The target is a MarR family DNA-binding transcriptional regulator from Luteibacter, or possibly one domain of it.

Target sequence: MQTRNQFCNCFAARQAARALTRVYERHLAPSGLTSSQFSILVAIDDVPGIGIRELSDELVMDRTSLVRALQPLQRDGLVAVSVAGADSRQKVYVLTPAGVARLEQASPLWEQAQAEFVERFGGDDAAAGAREAFHRMSRFD

Starting binder sequence: DWYEIRKPLARKMAAVLYENRESMSEEDRDEFVRLMRAYARSGKINEELAQQLEDILERIEAAQ

Predicted starting complex, target first:
């Protein structure tokens, strides 16, 4: 029996995101990072000196939510910011040595979460197909 | 190429940016931002871009 919610693409995506978040955060728990915090650190590690606009686009987060999420990472000494640029007082972000160390601690835990997803979802090809579908949705604007 | 090329360079970029987070010439910052954007757009970083990044990072480090 399919309810209106079971047919709704948006509701299905939100269910999947909540369920996956629980899986990943269980694996990440020893690092002290939430799933969101891990993704933020990775995005900054990938592009040192990234600004808020580019980081917001990469994470598909509104700017207000991202600024709030960055605050504890800065407070805990994992992320540093500088005022750089002739055109504006825009902040750029970089991982501190402590942030790099925390990400290195978290990375093998994230790999365990990745492996669980692949196993439960039916192998590498199935998992890649799911990932491509999610990426396509994230490009909706 | 993340583990072999991009990661080592990205980590050096991070260290230099962190060490110079309070002071950097406008010219060096503008060049670094240009190179950073090229780095971000590259699916596979080429040797020319890597050398340009190393050159600017050495200049920034020396200015300390």
């Amino acid at each position: 029996m399919q309810t209106r919610n079971q047919f709704c693409n948006c509701f299905a995506a939100r269910q999947a995101a909540r369920a996956l978040t629980r899986v990943y955060e269980r694996h990440l728990a020893p690092s002290g990072l939430t799933s969101s915090q891990f993704s933020i650190l990775v995005a900054i590690d990938d592009v040192p000196g990234i600004g808020i606009r580019e980081l917001s686009d990469e994470l598909v987060m509104d700017r207000t939510s991202l600024v709030r999420a960055l605050q504890p990472l800065q407070r805990d000494g994992l992320v540093a910011v500088s005022v750089a640029g002739a055109d504006s007082r825009q902040k750029v972000y970089v991982l501190t040595p402590a942030g790099v160390a925390r990400l290195e601690q978290a990375s093998p835990l994230w790999e365990q979460a990745q492996a669980e997803f692949v196993e439960r979802f039916g192998g590498d090809d199935a998992a890649a197909g799911a990932r491509e579908a999610f990426h396509r949705m994230s490009r909706f604007d | 190429d993340w583990y072999e090329i991009r990661k080592p360079l990205a980590r050096k970029m991070a260290a230099v940016l962190y060490e110079n987070r309070e002071s950097m010439s406008e010219e060096d910052r503008d060049e670094f931002v240009r190179l950073m954007r090229a780095y971000a757009r590259s699916g596979k970083i080429n040797e020319e871009l890597a050398q340009q990044l190393e050159d600017i990072l050495e200049r920034i480090e020396a200015a300390q």

All structures and outcomes here are computed rather than measured, and real binding may differ.

The first round makes the swaps W2H/R21W in the starting binder. W2 has no steady contact with the target, while R21, in the first helix, rests against target S82. Is the variant predicted to bind worse than the parent, the best design so far?

Yes, far worse, and the parent stays. No reliable pose emerges. A rigid tryptophan may fit poorly where a flexible arginine lay, though W2H could also contribute.

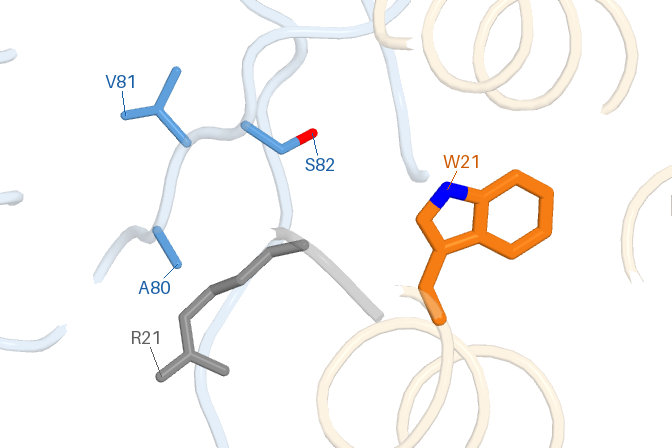
R21W on the parent's pose near target A80, V81 and S82, with the old side chain gray, the new one orange and the target blue. Dashes in these pictures mark polar contacts in a single prediction; the text follows the consensus of the predictions, so the two can differ.

In the binder's second helix, R37 forms a salt bridge with target E54, and Y39 grazes target D46. Say we engineer in R37G/Y39K. Should we expect a gain, a loss or no real change in binding?

A large predicted loss, so neither swap is kept. The binder's placement becomes uncertain. Glycine cannot pair with target E54 and tends to destabilize helices, and either effect could matter.

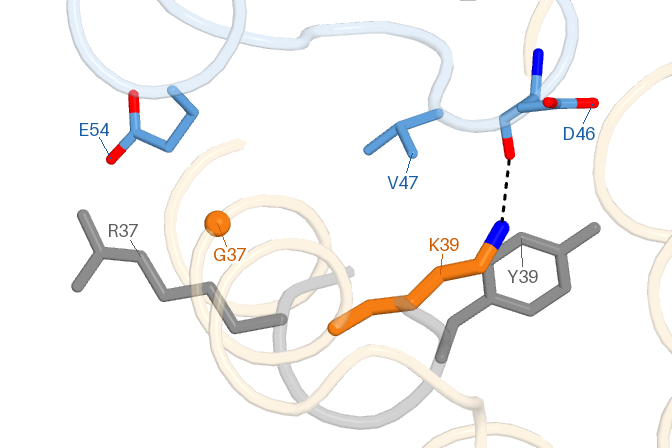
R37G/Y39K with target D46, V47 and E54.

The binder's first helix meets target P48 through A10 and L17, with L17 also touching target V94. Would an A10L/L17F variant be expected to bind less well than the parent?

No, it is predicted to bind better and becomes the parent. L10 sits on target P48, and F17 lies against target S82 and V94. The pose shifts: binder K7 trades target E104 for D45, and binder R29 and D30 gain hydrogen bonds to the backbone of target V83 and G85, respectively. Binder M13 leaves target P48, and R29 stops packing on target A84. The larger nonpolar side chains may cover this surface better, though the swaps cannot be credited separately.

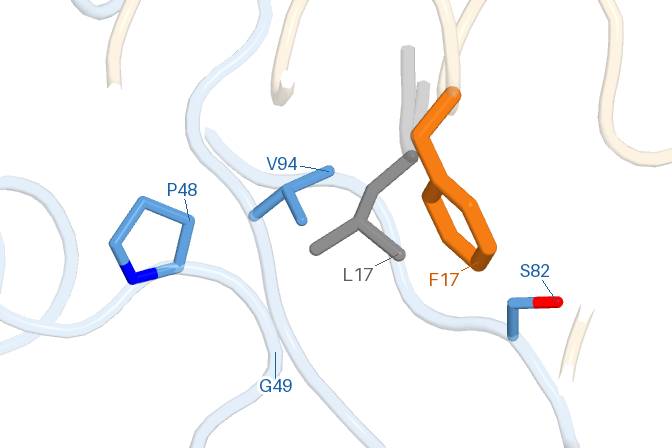
L17F with target P48, G49, S82 and V94.

Binder R11 forms salt bridges with target D45 and E104 and lies against target V100. Binder D30 nestles against target G85, bonding to its backbone. What is the predicted verdict on R11L/D30E: tighter, looser or the same?

Much looser, with no dependable pose, and the parent stands. Leucine cannot balance the target's acidic pair. Glutamate keeps aspartate's charge, but its extra length may spoil the backbone bond.

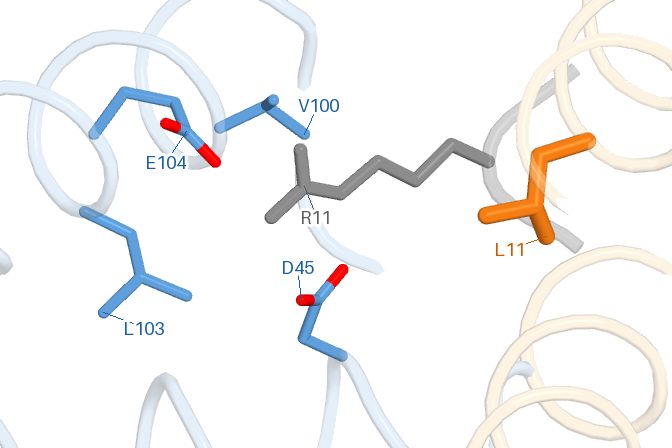
R11L on the parent's pose, with target D45, V100, L103 and E104.

Binder L10 and M36 both lean on target P48, while binder R41 touches target V47 and pairs with target E54. What happens to predicted affinity when L10D/M36H/R41A is introduced?

It falls steeply, and the swaps are dropped. No trustworthy complex is modelled. Polar groups probably make poor partners for a proline ring, and alanine gives up the salt bridge too.

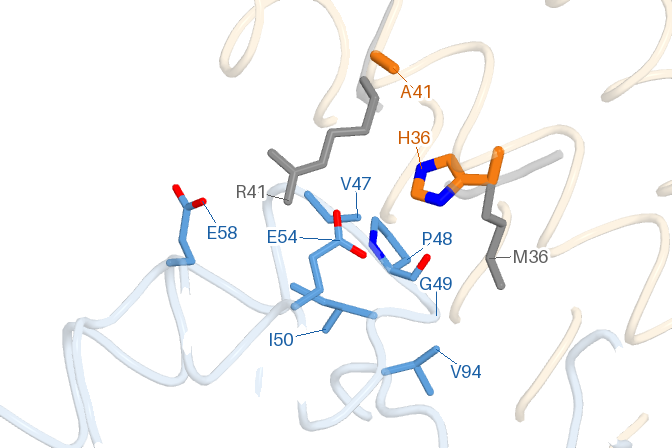
M36H/R41A on the parent's pose, near target V47, P48 and E54.

Binder R21 now only brushes target S82. Binder R37 lies against target G49, hydrogen-bonds to its backbone and pairs with target E54. Is predicted binding impaired by R21M/R37K?

Not at all; it is enhanced, and this variant becomes the parent. M21 lightly touches target A80, V81 and S82. K37 lacks the backbone bond but keeps the salt bridge and lies along target V47 and G49. Methionine may suit that uncharged strand, while lysine preserves the charge facing the acid. Either swap could supply the gain.

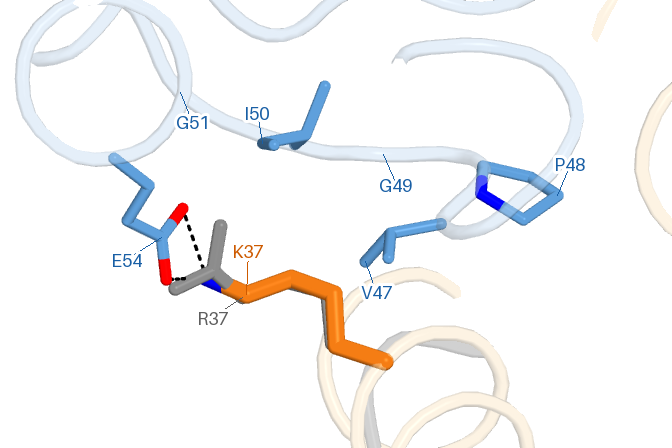
R37K with target V47, G49 and E54.

Binder S25, in the loop after the first helix, has no lasting target contact. Binder V33 sits among target G49, A84 and V92. Is an S25T/V33I variant predicted to bind worse than the parent?

Yes, much worse, and it is set aside without a reliable pose. Each swap adds just one carbon. The site around V33 may have no room to spare, although a change in the loop could also matter.

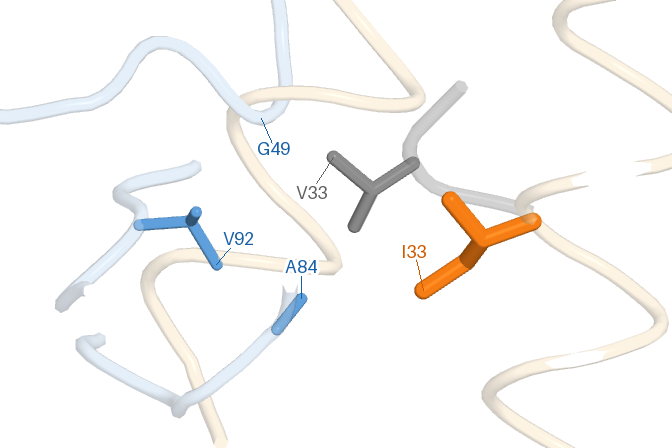
V33I on the parent's pose, with target G49, A84 and V92.

In the binder's first helix, Y3 rests on target D46, K7 pairs with target D45 and D46, and M21 skims target A80, V81 and S82. Say we build Y3F/K7D/M21G. Is a gain, a loss or no real change expected?

A predicted loss, so the parent remains. F3 now lies against target F38, L103 and S107, binder W2 reaches target W110, and binder F17 gains target V92. D7 and G21, however, have no steady contacts. The new nonpolar packing apparently fails to make up for what is removed, notably a positive charge facing the target's aspartates.

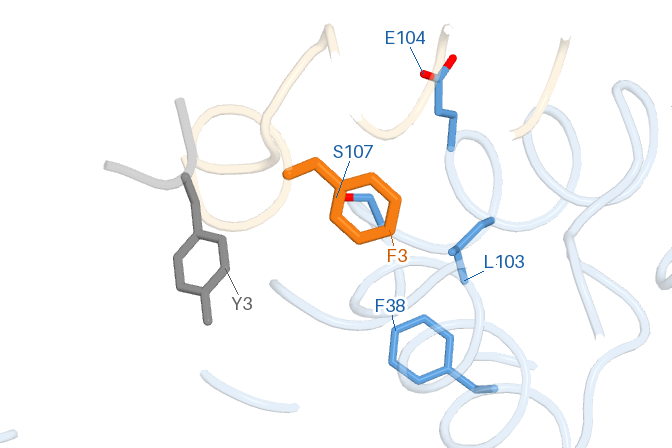
Y3F with target F38, L103, E104 and S107, the old binder laid onto the new pose.

Binder V33 still fits against target G49, A84 and V92, and the terminal Q64 has no regular partner on the target. Would V33I/Q64N be expected to bind less well than the parent?

Yes, far less well, and it is discarded with its placement unresolved. V33I has now fared badly alongside different swaps away from the interface. That points toward crowding by isoleucine, though it has not been tested alone.

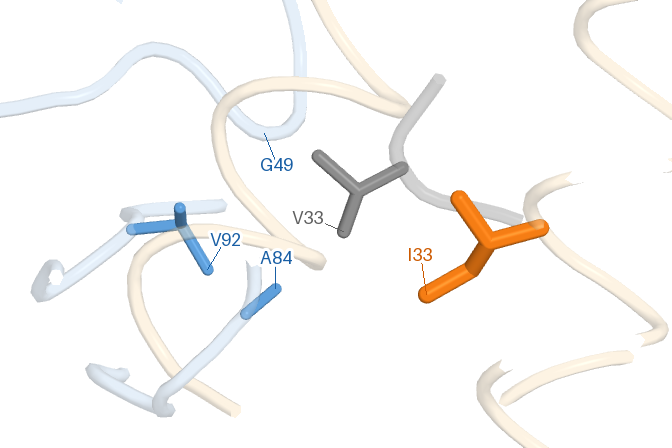
V33I overlaid on the parent's pose beside target G49, A84 and V92.

Binder R11 bridges target D45 and E104 beside target V100, and binder R41 pairs with target E54. What is the predicted verdict on R11W/R41H: tighter, looser or the same?

Far looser, and the parent holds. The model finds no convincing pose. Tryptophan is neutral and histidine mostly so, which probably leaves these acidic sites short of positive partners.

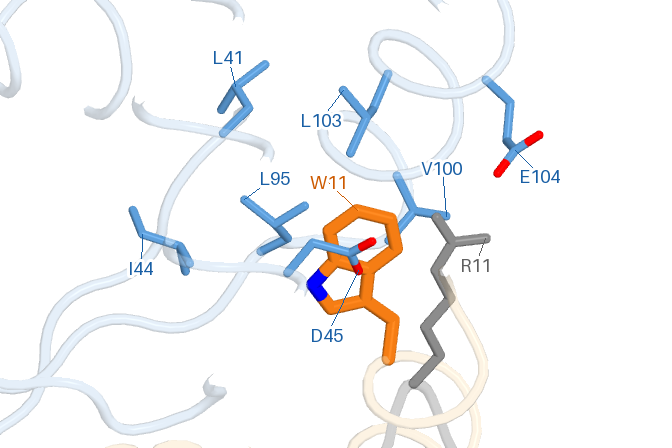
R11W on the parent's pose, near target D45, V100 and E104.

Binder M21 lightly meets target A80, V81 and S82, and binder D30 bonds to the backbone of target G85. What happens to modelled affinity with M21V/D30R?

It drops sharply, no pose is dependable, and neither swap carries forward. Arginine is much longer than aspartate and cannot accept a hydrogen bond from a backbone amide as aspartate can. Valine, shorter than methionine and less at home in a helix, may add to the damage.

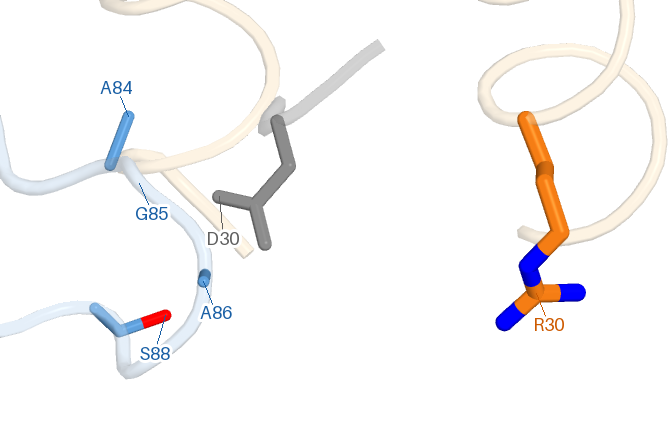
D30R on the parent's pose, with target A84, G85, A86 and S88.

Binder K37 and R41, a helical turn apart, both pair with target E54, and K37 also lies along target V47 and G49. Is predicted binding impaired by K37M/R41A?

Yes, severely, so the parent is retained. The complex cannot be modelled with confidence. Methionine resembles lysine's hydrocarbon stem, but with both charges gone, target E54 loses its partners. Shape alone seems insufficient here.

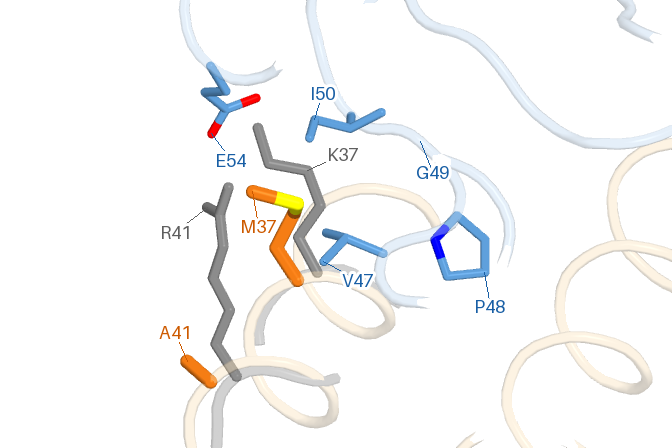
K37M/R41A on the parent's pose, near target V47, G49 and E54.

Binder Y18 lies against target A80, T96 and P97, binder R29 bonds to the backbone of target V83, and binder M36 touches target P48. Is Y18H/R29E/M36H predicted to bind worse than the parent?

Yes, far worse, with no secure placement, and it goes no further. Histidine offers a smaller, more polar surface at both packing sites, and glutamate cannot donate a hydrogen bond as arginine does. Any of these changes might be responsible.

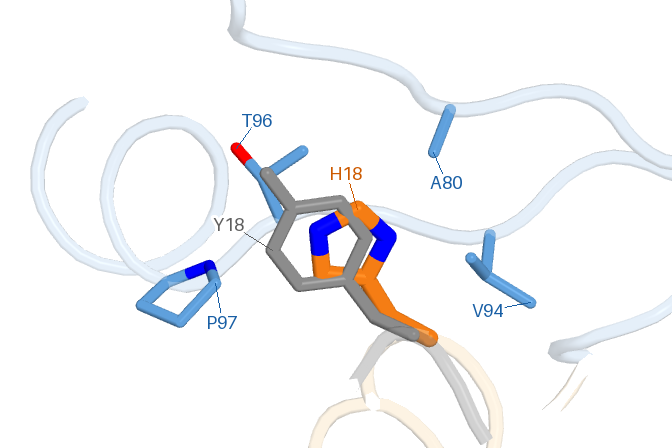
Y18H with target A80, V94, T96 and P97.

Binder R11 engages target D45, V100 and E104, binder A14 sits against target P48 and V94, and binder E26 has no steady contact. Say we introduce R11H/A14L/E26T. Does the model expect a gain, a loss or no real change?

A large loss, leaving the parent in place. No credible pose is found. Histidine lacks arginine's reach and dependable charge, and leucine may overfill a space that suits alanine.

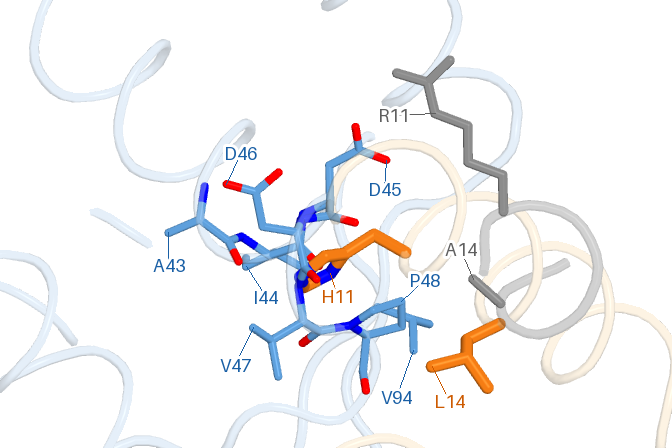
R11H/A14L on the parent's pose, near target D45, P48 and V94.

Binder D1 is at the chain's start, F32 is in the second helix and G43 is in the loop after it. None touches the target steadily. Would D1S/F32L/G43E be expected to bind less well than the parent?

No, it is predicted to bind better and takes over as the parent. The new residues have no steady target contacts either, so contacts do not explain the gain. An effect on the binder's own fold is possible.

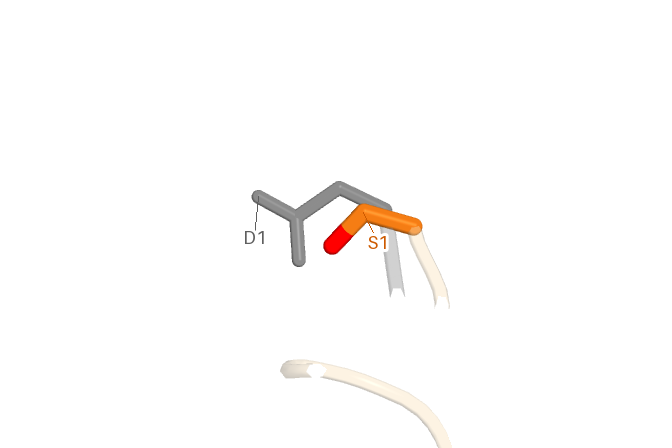
D1S, with no target residue close enough to be drawn.

Binder R11 still holds target D45, V100 and E104, binder Y18 covers target A80, T96 and P97, and binder D30 bonds to target G85. What is the predicted verdict on R11F/Y18F/D30E: tighter, looser or the same?

Much looser, without a reliable pose, and the swaps are rejected. Every replacement of R11 has lacked a dependable positive charge and fared badly, suggesting that the charge matters. Here, the missing tyrosine hydroxyl or the longer acid at position 30 could also contribute.

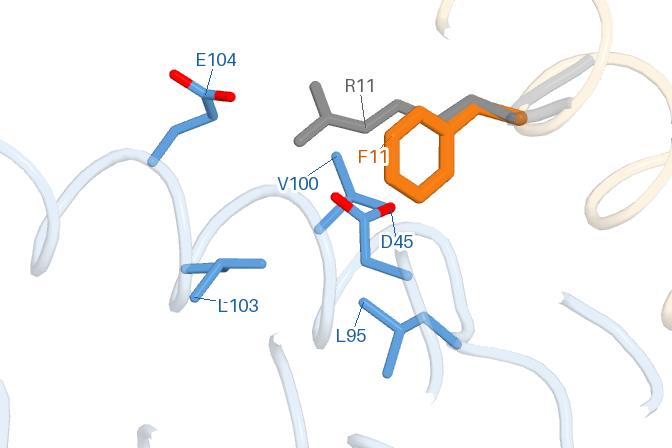
R11F on the parent's pose, near target D45, V100 and E104.

Binder R29 now grazes target S82 and V83, and binder V33 meets target G49, A84 and V92. Binder K37 lies along target V47 and G49 and pairs with target E54. What happens to predicted affinity with R29A/V33M/K37Y?

It falls a long way, and the parent stays. A29 just brushes target A84, while M33 keeps valine's partners and adds target G85 and V94. Y37 lies against target V47, I50 and E54, with a hydrogen bond to E54 replacing the salt bridge. Binder R41 gains target V47, but binder A14 loses target P48 and V94, and binder M21 loses target A80. The bulkier residues may push the first helix away, and neutral tyrosine may be a weaker partner for the acid.

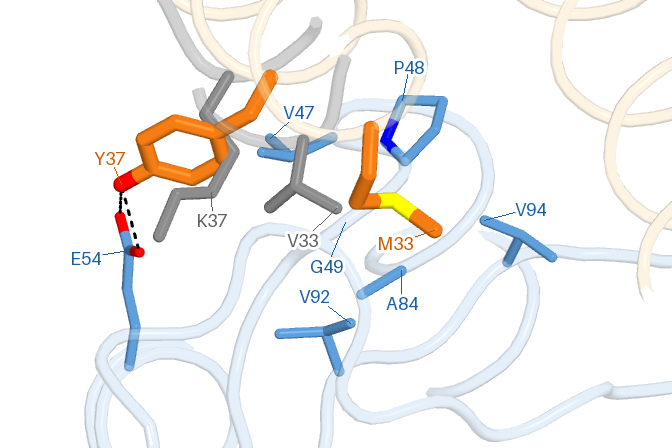
V33M/K37Y with target V47, G49, E54, A84, V92 and V94.

The best design overall is the parent formed in round 15, carrying D1S/A10L/L17F/R21M/F32L/R37K/G43E. It is predicted to bind far better than the starting binder, with a confidently modelled interface.

Final binder sequence: SWYEIRKPLLRKMAAVFYENMESMSEEDRDELVRLMKAYARSEKINEELAQQLEDILERIEAAQ

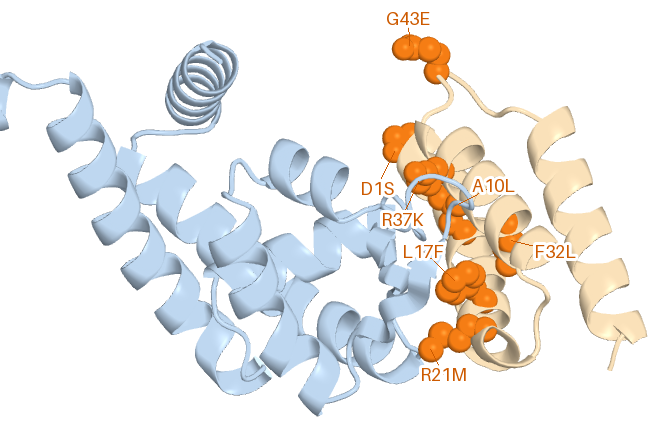
The final complex, with the target pale blue, the binder pale orange and side chains that differ from the start shown as orange spheres.

Because the swaps always came in groups, the lessons for single positions are inferences. The predictions favor positive side chains facing the target's acids: binder K7 at target D45, R11 at target D45 and E104, and K37 and R41 at target E54.

They also favor fitted, largely nonpolar packing. Binder L10 and M36 cover target P48, F17 meets target S82 and V94, Y18 lies on target A80, T96 and P97, and M21 touches target A80. Small residues appear to suit the close approaches, with binder A14 at target P48 and V94, V33 at target G49, A84 and V92, and A40 at target V47. The short acid of binder D30 supplies the hydrogen bond to the backbone of target G85.

The predictions argue against removing or reversing those positive charges, placing polar groups against target P48, and enlarging binder positions 14, 30 or 33. Against this target, added contacts seem to help only when the charge pairs and the close fit survive.